# Designing a minibinder for a HypF-type zinc finger protein

How does a small helical protein grip a surface where greasy side chains lie among arginines? It has to cover the nonpolar groups while leaving the charges in reach of water or a polar partner. That is the problem at this site on a zinc finger HypF-type domain-containing protein from Microbispora. Structures and outcomes here are all computed, with none measured by experiment.

Target sequence, possibly a single domain: MVISASPGTRRSERGLCSACVRELFDRAGRRYLYPLVCCDDCRPPAAEAPSAVLCEDCGRESREPDVRRSASVATGCAACGPALRWEGATGADALEAAVAAIGAGGVAGVHDLFADQVVCDARSEQALARMDGASGPVRVLVRNVSMAREVANLSASDIRALVERAEPATLVRLREPVLPRAVRRATPDADLFLPRTPLQYLLTARLDGPLAVWDRSGERADGWPCDGTLTVSGLARAGRQSWTTGLPARLALGGTSSPFIRREPAASPAASPVGTS

Starting binder, 68 residues: MTLAERFREIFQKARPDKDSLFIVESEIDKLEVAAFREGLDHADIQAGLAVLYEFQREFRREVARAAR

A model of the two together, with the target as the first chain:
């Protein structure tokens, strides 16, 4: 077997499945722009469920057999789960404000249950100058293979690694004009990746260029030059940080982190007697 | 019906907005990787990919026009 590392099977590290991506962008659906969208295929069994009570539709959904979201993935929806937030704006307005700030050469925090990051336009000299001295590795988020080809020469194996999300990023050779020094290696190479968390999908769908991404792990949030932060609030309105507190270090890296969400409490019989049916 | 014809029908129904463009391009990425993994001389898939790239370029122009 070709190396398919078991760690690479965690759903947050592999991105959303096609069905969840469609839900995220379906204006008629309950999960339109929903920042915690996921399903059994996209997320490992959750270790902790949200403390909020699910709405009637989500409760019914979680009890149906053969659904995409079993009882162990009680993710919620726009009615009962958290919402996007940017300063005083929420929902679609928050996303639009974050997109506008980045598009204008600003620096944005991107903080959800999956990652705590700082992003800017990878080609913006103005934004990159403000990030001078940032600690930690930088990666370049590209919307898709088409955008990756605009900035880099890609082999078949590079394309496969990007799409399959086998690693946190794929090292690629940049094409002319090479991306600025601030977002690449000393050589004309950069670490590229495709979207993995819902906020990354939302941002890259609305932005026209590659994004420079830094993880805030290991540093105080106040030390970064953000013009605002796109975040997930709903449950945070109660001052609760249980969704983001205790993120394992390995899960916080590179936008691939995911908190575990489980059915509350012990209601999910993990060792359900299969043979009793 | 060919793979190219099936994808053409899907693209014609998509709204010309950035969200739909993202979905379409994500599916093209997956198809391209699947073609490499299968290792087939995919005349049908190669024809489908060529049609998809043409529609992708046209759809991008439509999205750009609609955004004005």
């Amino acid at each position: 077997m070709v190396i398919s590392a078991s760690p690479g099977t965690r759903r947050s590290e592999r991105g959303l499945c096609s069905a969840c991506v469609r839900e995220l962008f379906d204006r008629a659906g309950r999960r339109y722009l929903y920042p915690l969208v996921c399903c059994d295929d996209c997320r490992p069994p959750a270790a902790e469920a949200p403390s909020a009570v699910l709405c009637e539709d989500c409760g019914r959904e979680s009890r149906e057999p053969d659904v995409r979201r079993s009882a162990s993935v009680a993710t919620g929806c726009a009615a009962c789960g958290p919402a996007l937030r940017w300063e005083g704006a929420t929902g679609a307005d928050a996303l639009e404000a974050a997109v506008a700030a980045i598009g204008a050469g600003g620096v944005a925090g991107v903080h959800d249950l999956f990652a705590d990051q700082v992003v800017c336009d990878a080609r913006s000299e103005q934004a990159l100058a403000r990030m001078d001295g940032a600690s930690g590795p930088v990666r370049v988020l590209v919307r898709n293979v088409s955008m990756a080809r605009e900035v880099a020469n890609l082999s078949a194996s590079d394309i496969r690694a990007l799409v399959e999300r086998a690693e946190p990023a794929t090292l690629v050779r940049l094409r002319e004009p090479v991306l600025p020094r601030a977002v690449r290696r000393a050589t004309p190479d950069a670490d590229l990746f495709l979207p993995r968390t819902p906020l990354q999908y939302l941002l890259t769908a609305r932005l026209d260029g590659p994004l420079a991404v830094w993880d805030r792990s290991g540093e105080r949030a106040d030390g970064w030059p953000c013009d605002g932060t796109l975040t997930v609030s709903g449950l945070a309105r109660a001052g609760r940080q249980s969704w983001t507190t205790g993120l394992p270090a390995r899960l916080a890296l590179g936008g691939t982190s995911s908190p575990f969400i489980r059915r509350e409490p012990a209601a999910s019989p993990a060792a359900s007697p299969v043979g009793t049916s | 019906m060919t793979l190219a014809e099936r994808f053409r029908e899907i693209f014609q129904k998509a709204r010309p907005d950035k969200d739909s463009l993202f979905i379409v391009e994500s599916e093209i990425d997956k198809l391209e990787v699947a073609a490499f993994r299968e290792g087939l001389d995919h005349a049908d898939i190669q024809a489908g990919l060529a049609v998809l790239y043409e529609f992708q370029r046209e759809f991008r122009r439509e999205v750009a026009r609609a955004a004005r």

Each mutant is compared with the parent, the best design up to that point.

## 1. Ile23Ser

Binder Ile23, in the second helix, rests against target Arg22 and Phe25. How does Ile23Ser compare with the parent?

It probably underperforms, and the parent stays. No reliable pose emerges; serine is likely too small and polar to cover that patch.

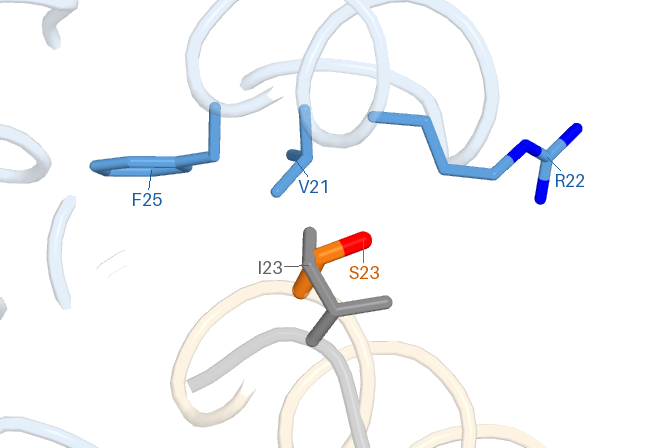
Ile23Ser beside target Val21, Arg22 and Phe25, with the old side chain gray, the new one orange and target residues blue. Here and below, any dashes link polar atoms that lie close in one sampled model; only those that persist from model to model count as bonds in the text.

## 2. Arg15Lys, Ile23Phe and Glu25Met

The binder's loop residue Arg15 lies near target Arg27, and its Ile23 touches target Arg22 and Phe25. Its Glu25 forms a salt bridge with target Arg143 and a hydrogen bond with target Asn144. Do Arg15Lys, Ile23Phe and Glu25Met leave predicted affinity intact?

No, predicted affinity drops, and the edits are discarded. The pose is uncertain. Lost polar bonds or a crowding ring could be responsible, but neither is tested alone.

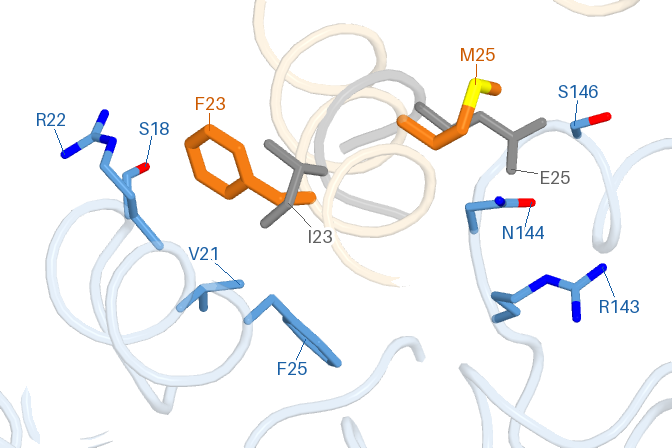
Ile23Phe and Glu25Met near target Arg22, Phe25, Arg143 and Asn144.

## 3. Phe36Tyr

Farther along the second helix, binder Phe36 leans on target Ala156 and Ile159. Would Phe36Tyr hurt modelled binding?

No, it should help, and this mutant becomes the parent. Tyrosine touches the same residues, so the contacts do not explain the gain. Perhaps a more polar side chain suits this spot.

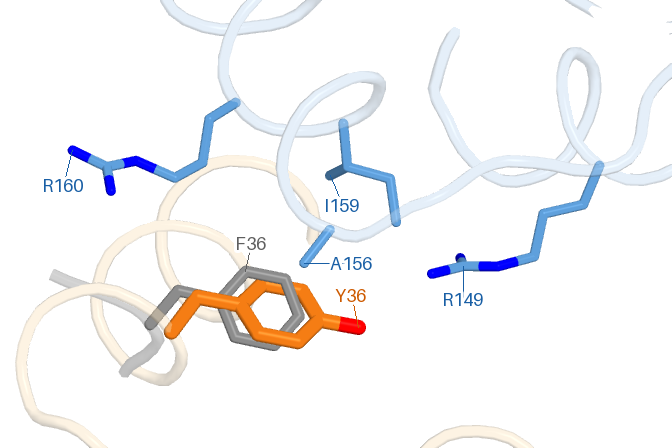
Phe36Tyr with target Arg149, Ala156, Ile159 and Arg160.

## 4. Asp19Phe

Binder Asp19, early in the second helix, touches target Phe25 and pairs with the charge of target Arg206. Would Asp19Phe make predicted binding worse or better?

Much worse, so aspartate stays. The mutant has no dependable pose. In this parent, a ring apparently cannot settle well enough to repay the lost salt bridge.

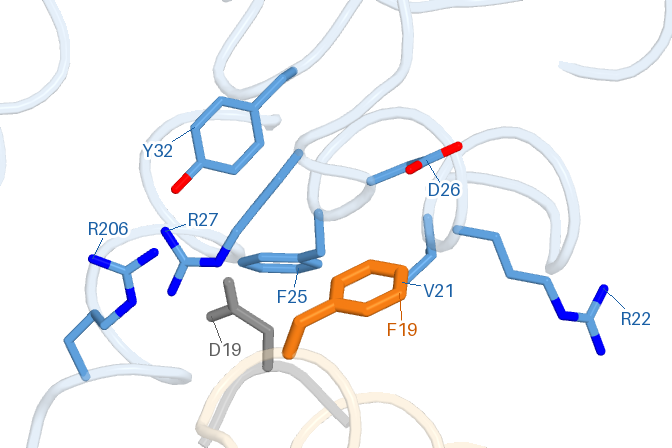
Asp19Phe laid onto the parent's pose, near target Phe25, Tyr32 and Arg206.

## 5. Phe22Leu

Binder Phe22, also in the second helix, nestles among target Val21, Phe25, Arg143, Tyr201, Thr204 and Ala205. Is Phe22Leu better, worse or a tie?

It is predicted to be far worse and is dropped. The binder cannot be placed with confidence, suggesting that leucine fills this pocket less well than a broad, flat ring.

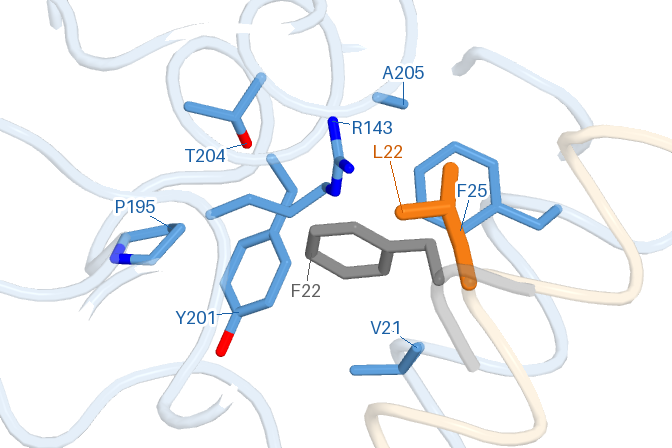
Phe22Leu among target Val21, Phe25, Arg143, Tyr201 and Ala205.

## 6. Gln56Lys

In the third helix, binder Gln56 hydrogen-bonds to target Ser146. Is Gln56Lys bad news for binding?

Yes, predicted binding suffers badly, and the parent stands. Lysine keeps the hydrogen bond, but binder Glu25 and Val33 lose their packing against target Asn144 and Arg160, respectively, and binder Lys30 nears target Arg22. Added positive charge may unsettle the fit against this arginine-rich surface.

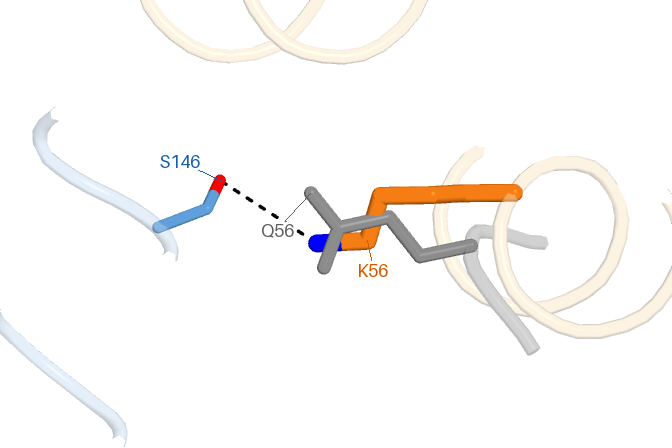
Gln56Lys next to target Ser146.

## 7. Leu49Phe

Binder Leu49, in the third helix, lies against target Arg149. How does Leu49Phe measure up?

It probably falls far short of the parent and is set aside. The phenylalanine makes no consistent target contact, perhaps because its rigid ring cannot fit where leucine does.

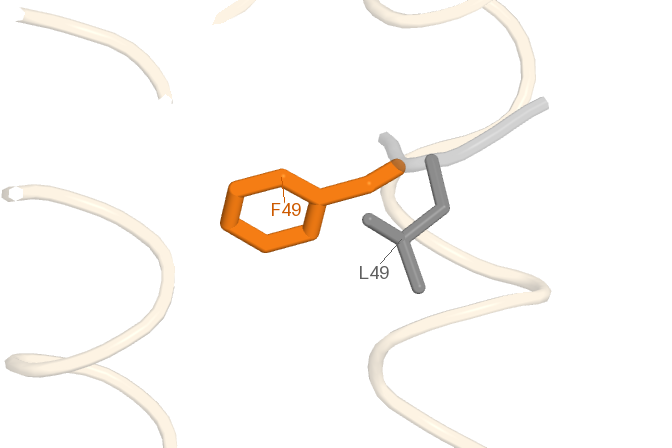
Leu49Phe with the old binder laid onto the new pose, and no target residue close enough to draw.

## 8. Phe22Tyr, Glu25Lys and Leu49Val

Binder Phe22 fills the pocket by target Tyr201, binder Glu25 engages target Arg143 and Asn144, and binder Leu49 touches target Arg149. Does predicted affinity survive Phe22Tyr, Glu25Lys and Leu49Val?

No, it is predicted to fall sharply, and none is kept. There is no trustworthy pose. A buried hydroxyl, a positive charge facing arginine and a shortened side chain are all plausible, inseparable causes.

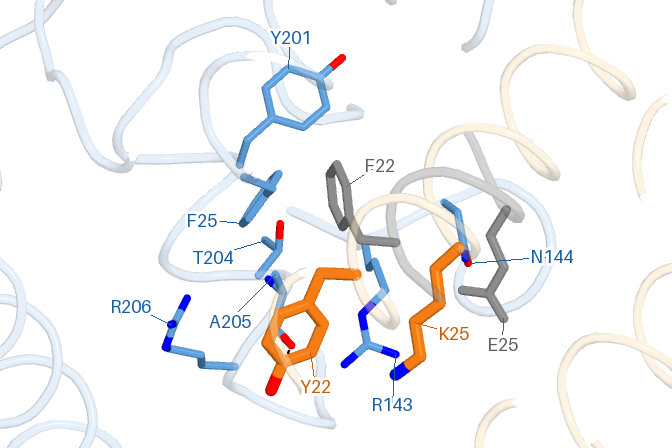
Phe22Tyr and Glu25Lys near target Phe25, Arg143, Asn144 and Tyr201.

## 9. Ser26Gln

Binder Ser26, midway along the second helix, has no steady partner on the target. Would Ser26Gln hurt how the binder sticks?

No, it is predicted to help, giving a new parent. Glutamine hydrogen-bonds to the backbone of target Arg143, probably thanks to its longer reach. The gain comes even though binder Phe22 loses touch with target Val21 and binder Glu27 loses its salt bridge to target Arg22.

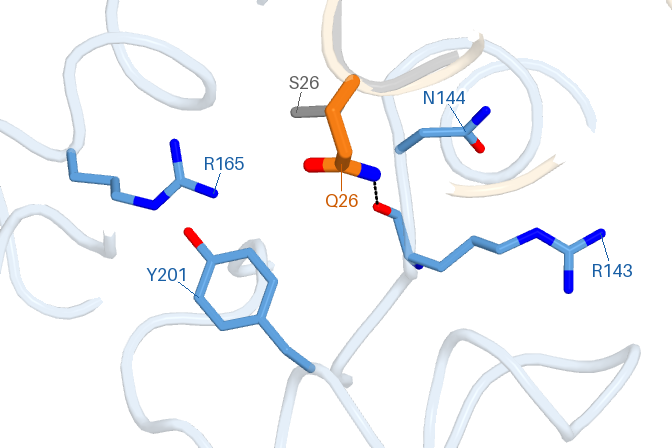
Ser26Gln with target Arg143, Asn144 and Tyr201.

## 10. Lys18Gln, Ile23Leu and Tyr36Glu

Binder Lys18 bonds to the backbone of target Arg206 and forms a salt bridge with target Asp208. Binder Ile23 touches target Arg22 and Phe25, while binder Tyr36 covers target Ala156, Ile159 and Arg160. Would Lys18Gln, Ile23Leu and Tyr36Glu together weaken or strengthen modelled binding?

They are predicted to strengthen it, and all three carry forward. The pose shifts: Gln18 only grazes the target, Leu23 adds contact with target Val21, and Glu36 forms a salt bridge with target Arg149. Binder Glu25 loses its bridge to target Arg143. Wider packing and a less positive binder may both help, though no single edit can take the credit.

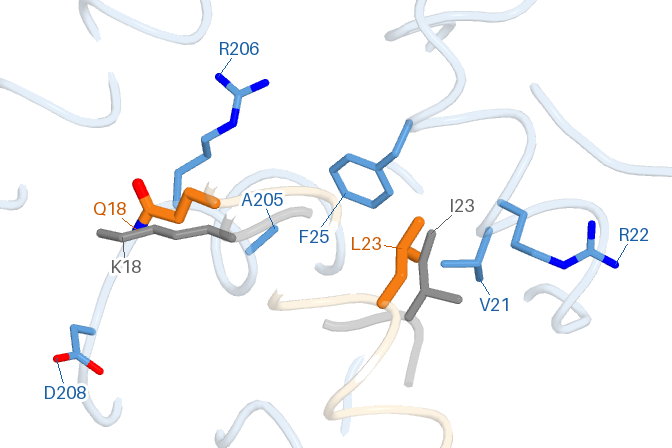
Ile23Leu and Lys18Gln near target Val21, Arg22, Phe25, Arg206 and Asp208.

## 11. Asp19Phe

Binder Asp19 still touches target Phe25 and pairs with target Arg206. In the current parent, is Asp19Phe better, worse or a tie?

Better, by prediction, and it is adopted. The ring sits among target Phe25, Tyr32, Leu33, Leu202, Ala205 and Arg206. Binder Gln18 now hydrogen-bonds to target Arg206, while binder Gln26 loses its hydrogen bonds. This same edit fares badly in mutant 4, so the intervening changes probably position the helix to let the ring enter this largely nonpolar pocket.

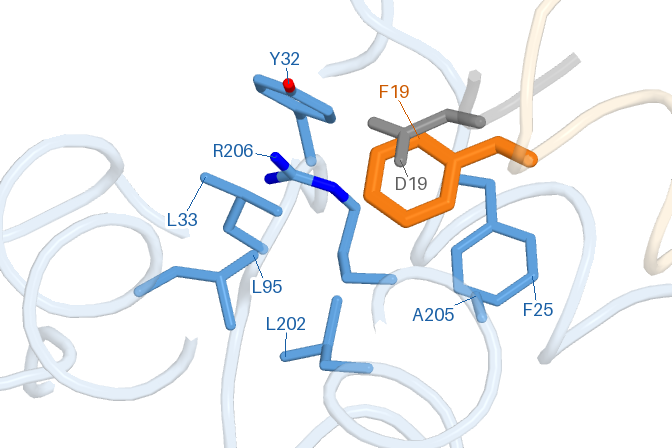
Asp19Phe among target Phe25, Tyr32, Leu33, Leu202, Ala205 and Arg206.

## 12. Ile10Gln, Gln26Leu and Asp29Asn

Binder Ile10, in the first helix, rests on target Arg22, and binder Gln26 brushes target Ser18, Val21 and Tyr201. Binder Asp29 touches target Val145 and hydrogen-bonds to its backbone. Do Ile10Gln, Gln26Leu and Asp29Asn spell trouble?

Yes, predicted binding suffers greatly, and the parent remains. With no credible pose, the cause is unclear. Asparagine may accept the backbone hydrogen bond less well than aspartate, but the other edits could matter as much.

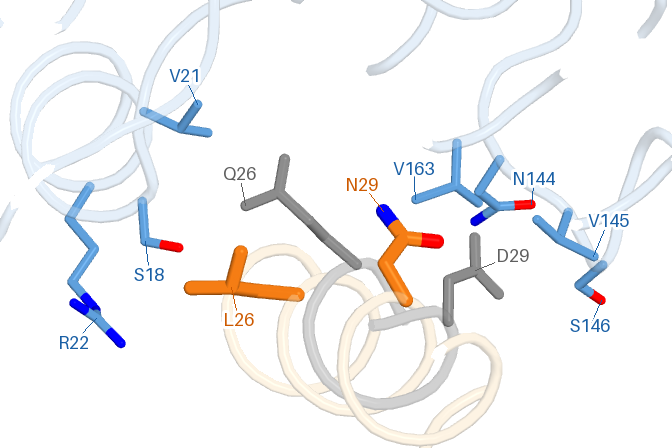
Asp29Asn and Gln26Leu near target Ser18, Val21, Asn144 and Val145.

## 13. Phe19Trp

Binder Phe19 occupies the pocket that includes target Phe25, Tyr32, Leu33 and Leu202. How does Phe19Trp fare against the parent?

It probably does worse, so phenylalanine stays. Tryptophan hydrogen-bonds to target Tyr32 and reaches target Arg27 and Leu95, but leaves target Leu33 and Leu202. The pose shifts, and binder Gln18 loses part of its hold on target Arg206. The larger ring seems too bulky to seat as well.

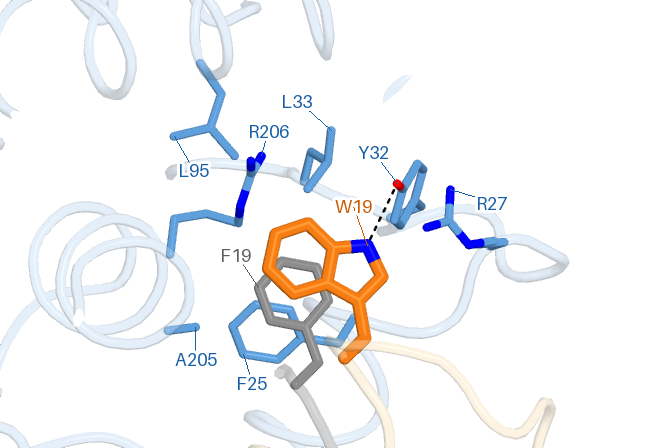
Phe19Trp with target Phe25, Arg27, Tyr32, Leu33 and Leu95.

## 14. Leu23Glu, Glu27His and Glu36Met

Binder Leu23 covers target Val21, Arg22 and Phe25. In this parent, binder Glu27 hydrogen-bonds to target Ser18 and binder Glu36 touches target Ala156. Do Leu23Glu, Glu27His and Glu36Met preserve predicted affinity?

No, predicted affinity drops steeply, and the parent is retained. In a shifted pose, Glu23 forms a salt bridge with target Arg22 but abandons target Val21 and Phe25. His27 finds no steady partner, Met36 adds target Ile159, and binder Gln18 loses its hydrogen bonds to target Arg206. Lost packing and hydrogen bonds likely outweigh the new contacts, though each edit's share is unknown.

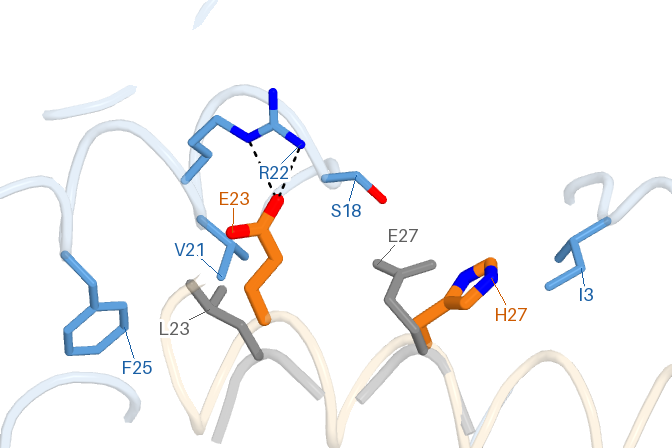
Leu23Glu and Glu27His near target Ser18, Val21, Arg22 and Phe25.

## What does this target want from a binder?

The best design is mutant 11, carrying Lys18Gln, Asp19Phe, Ile23Leu, Ser26Gln and Phe36Glu. It is predicted to bind far better than the starting binder, with a confidently modelled interface.

Its sequence: MTLAERFREIFQKARPDQFSLFLVEQEIDKLEVAAEREGLDHADIQAGLAVLYEFQREFRREVARAAR

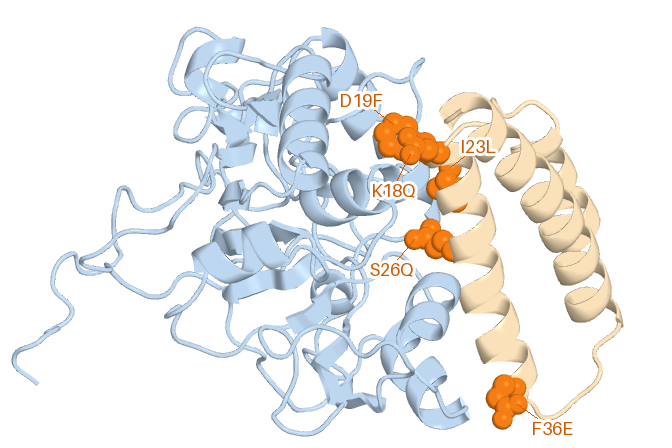
The final complex, with the target pale blue, the binder pale orange and side chains that differ from the start as orange spheres.

The predictions favor a nonpolar cluster on the binder's second helix: Phe22 in the pocket by target Tyr201, an aliphatic side chain at 23 over target Val21 and Phe25, and Phe19 by target Leu33 and Leu202. That last ring pays off only with suitable surrounding residues.

Around the cluster, the favored design is mostly polar. Binder Gln18, Glu25, Glu27 and Asp29 hydrogen-bond to target Arg206, Asn144, Ser18 and the Val145 backbone, respectively. Binder Asp17 and Arg37 pair with target Arg27 and Glu164, and binder Val33 adds packing on target Arg160 and Val163. Glutamine is preferred over serine at binder position 26, and position 36 does not need a ring.

On the binder, the predictions argue against leucine at 22, tryptophan at 19, polar side chains at 23, phenylalanine at 49 and lysine at 56.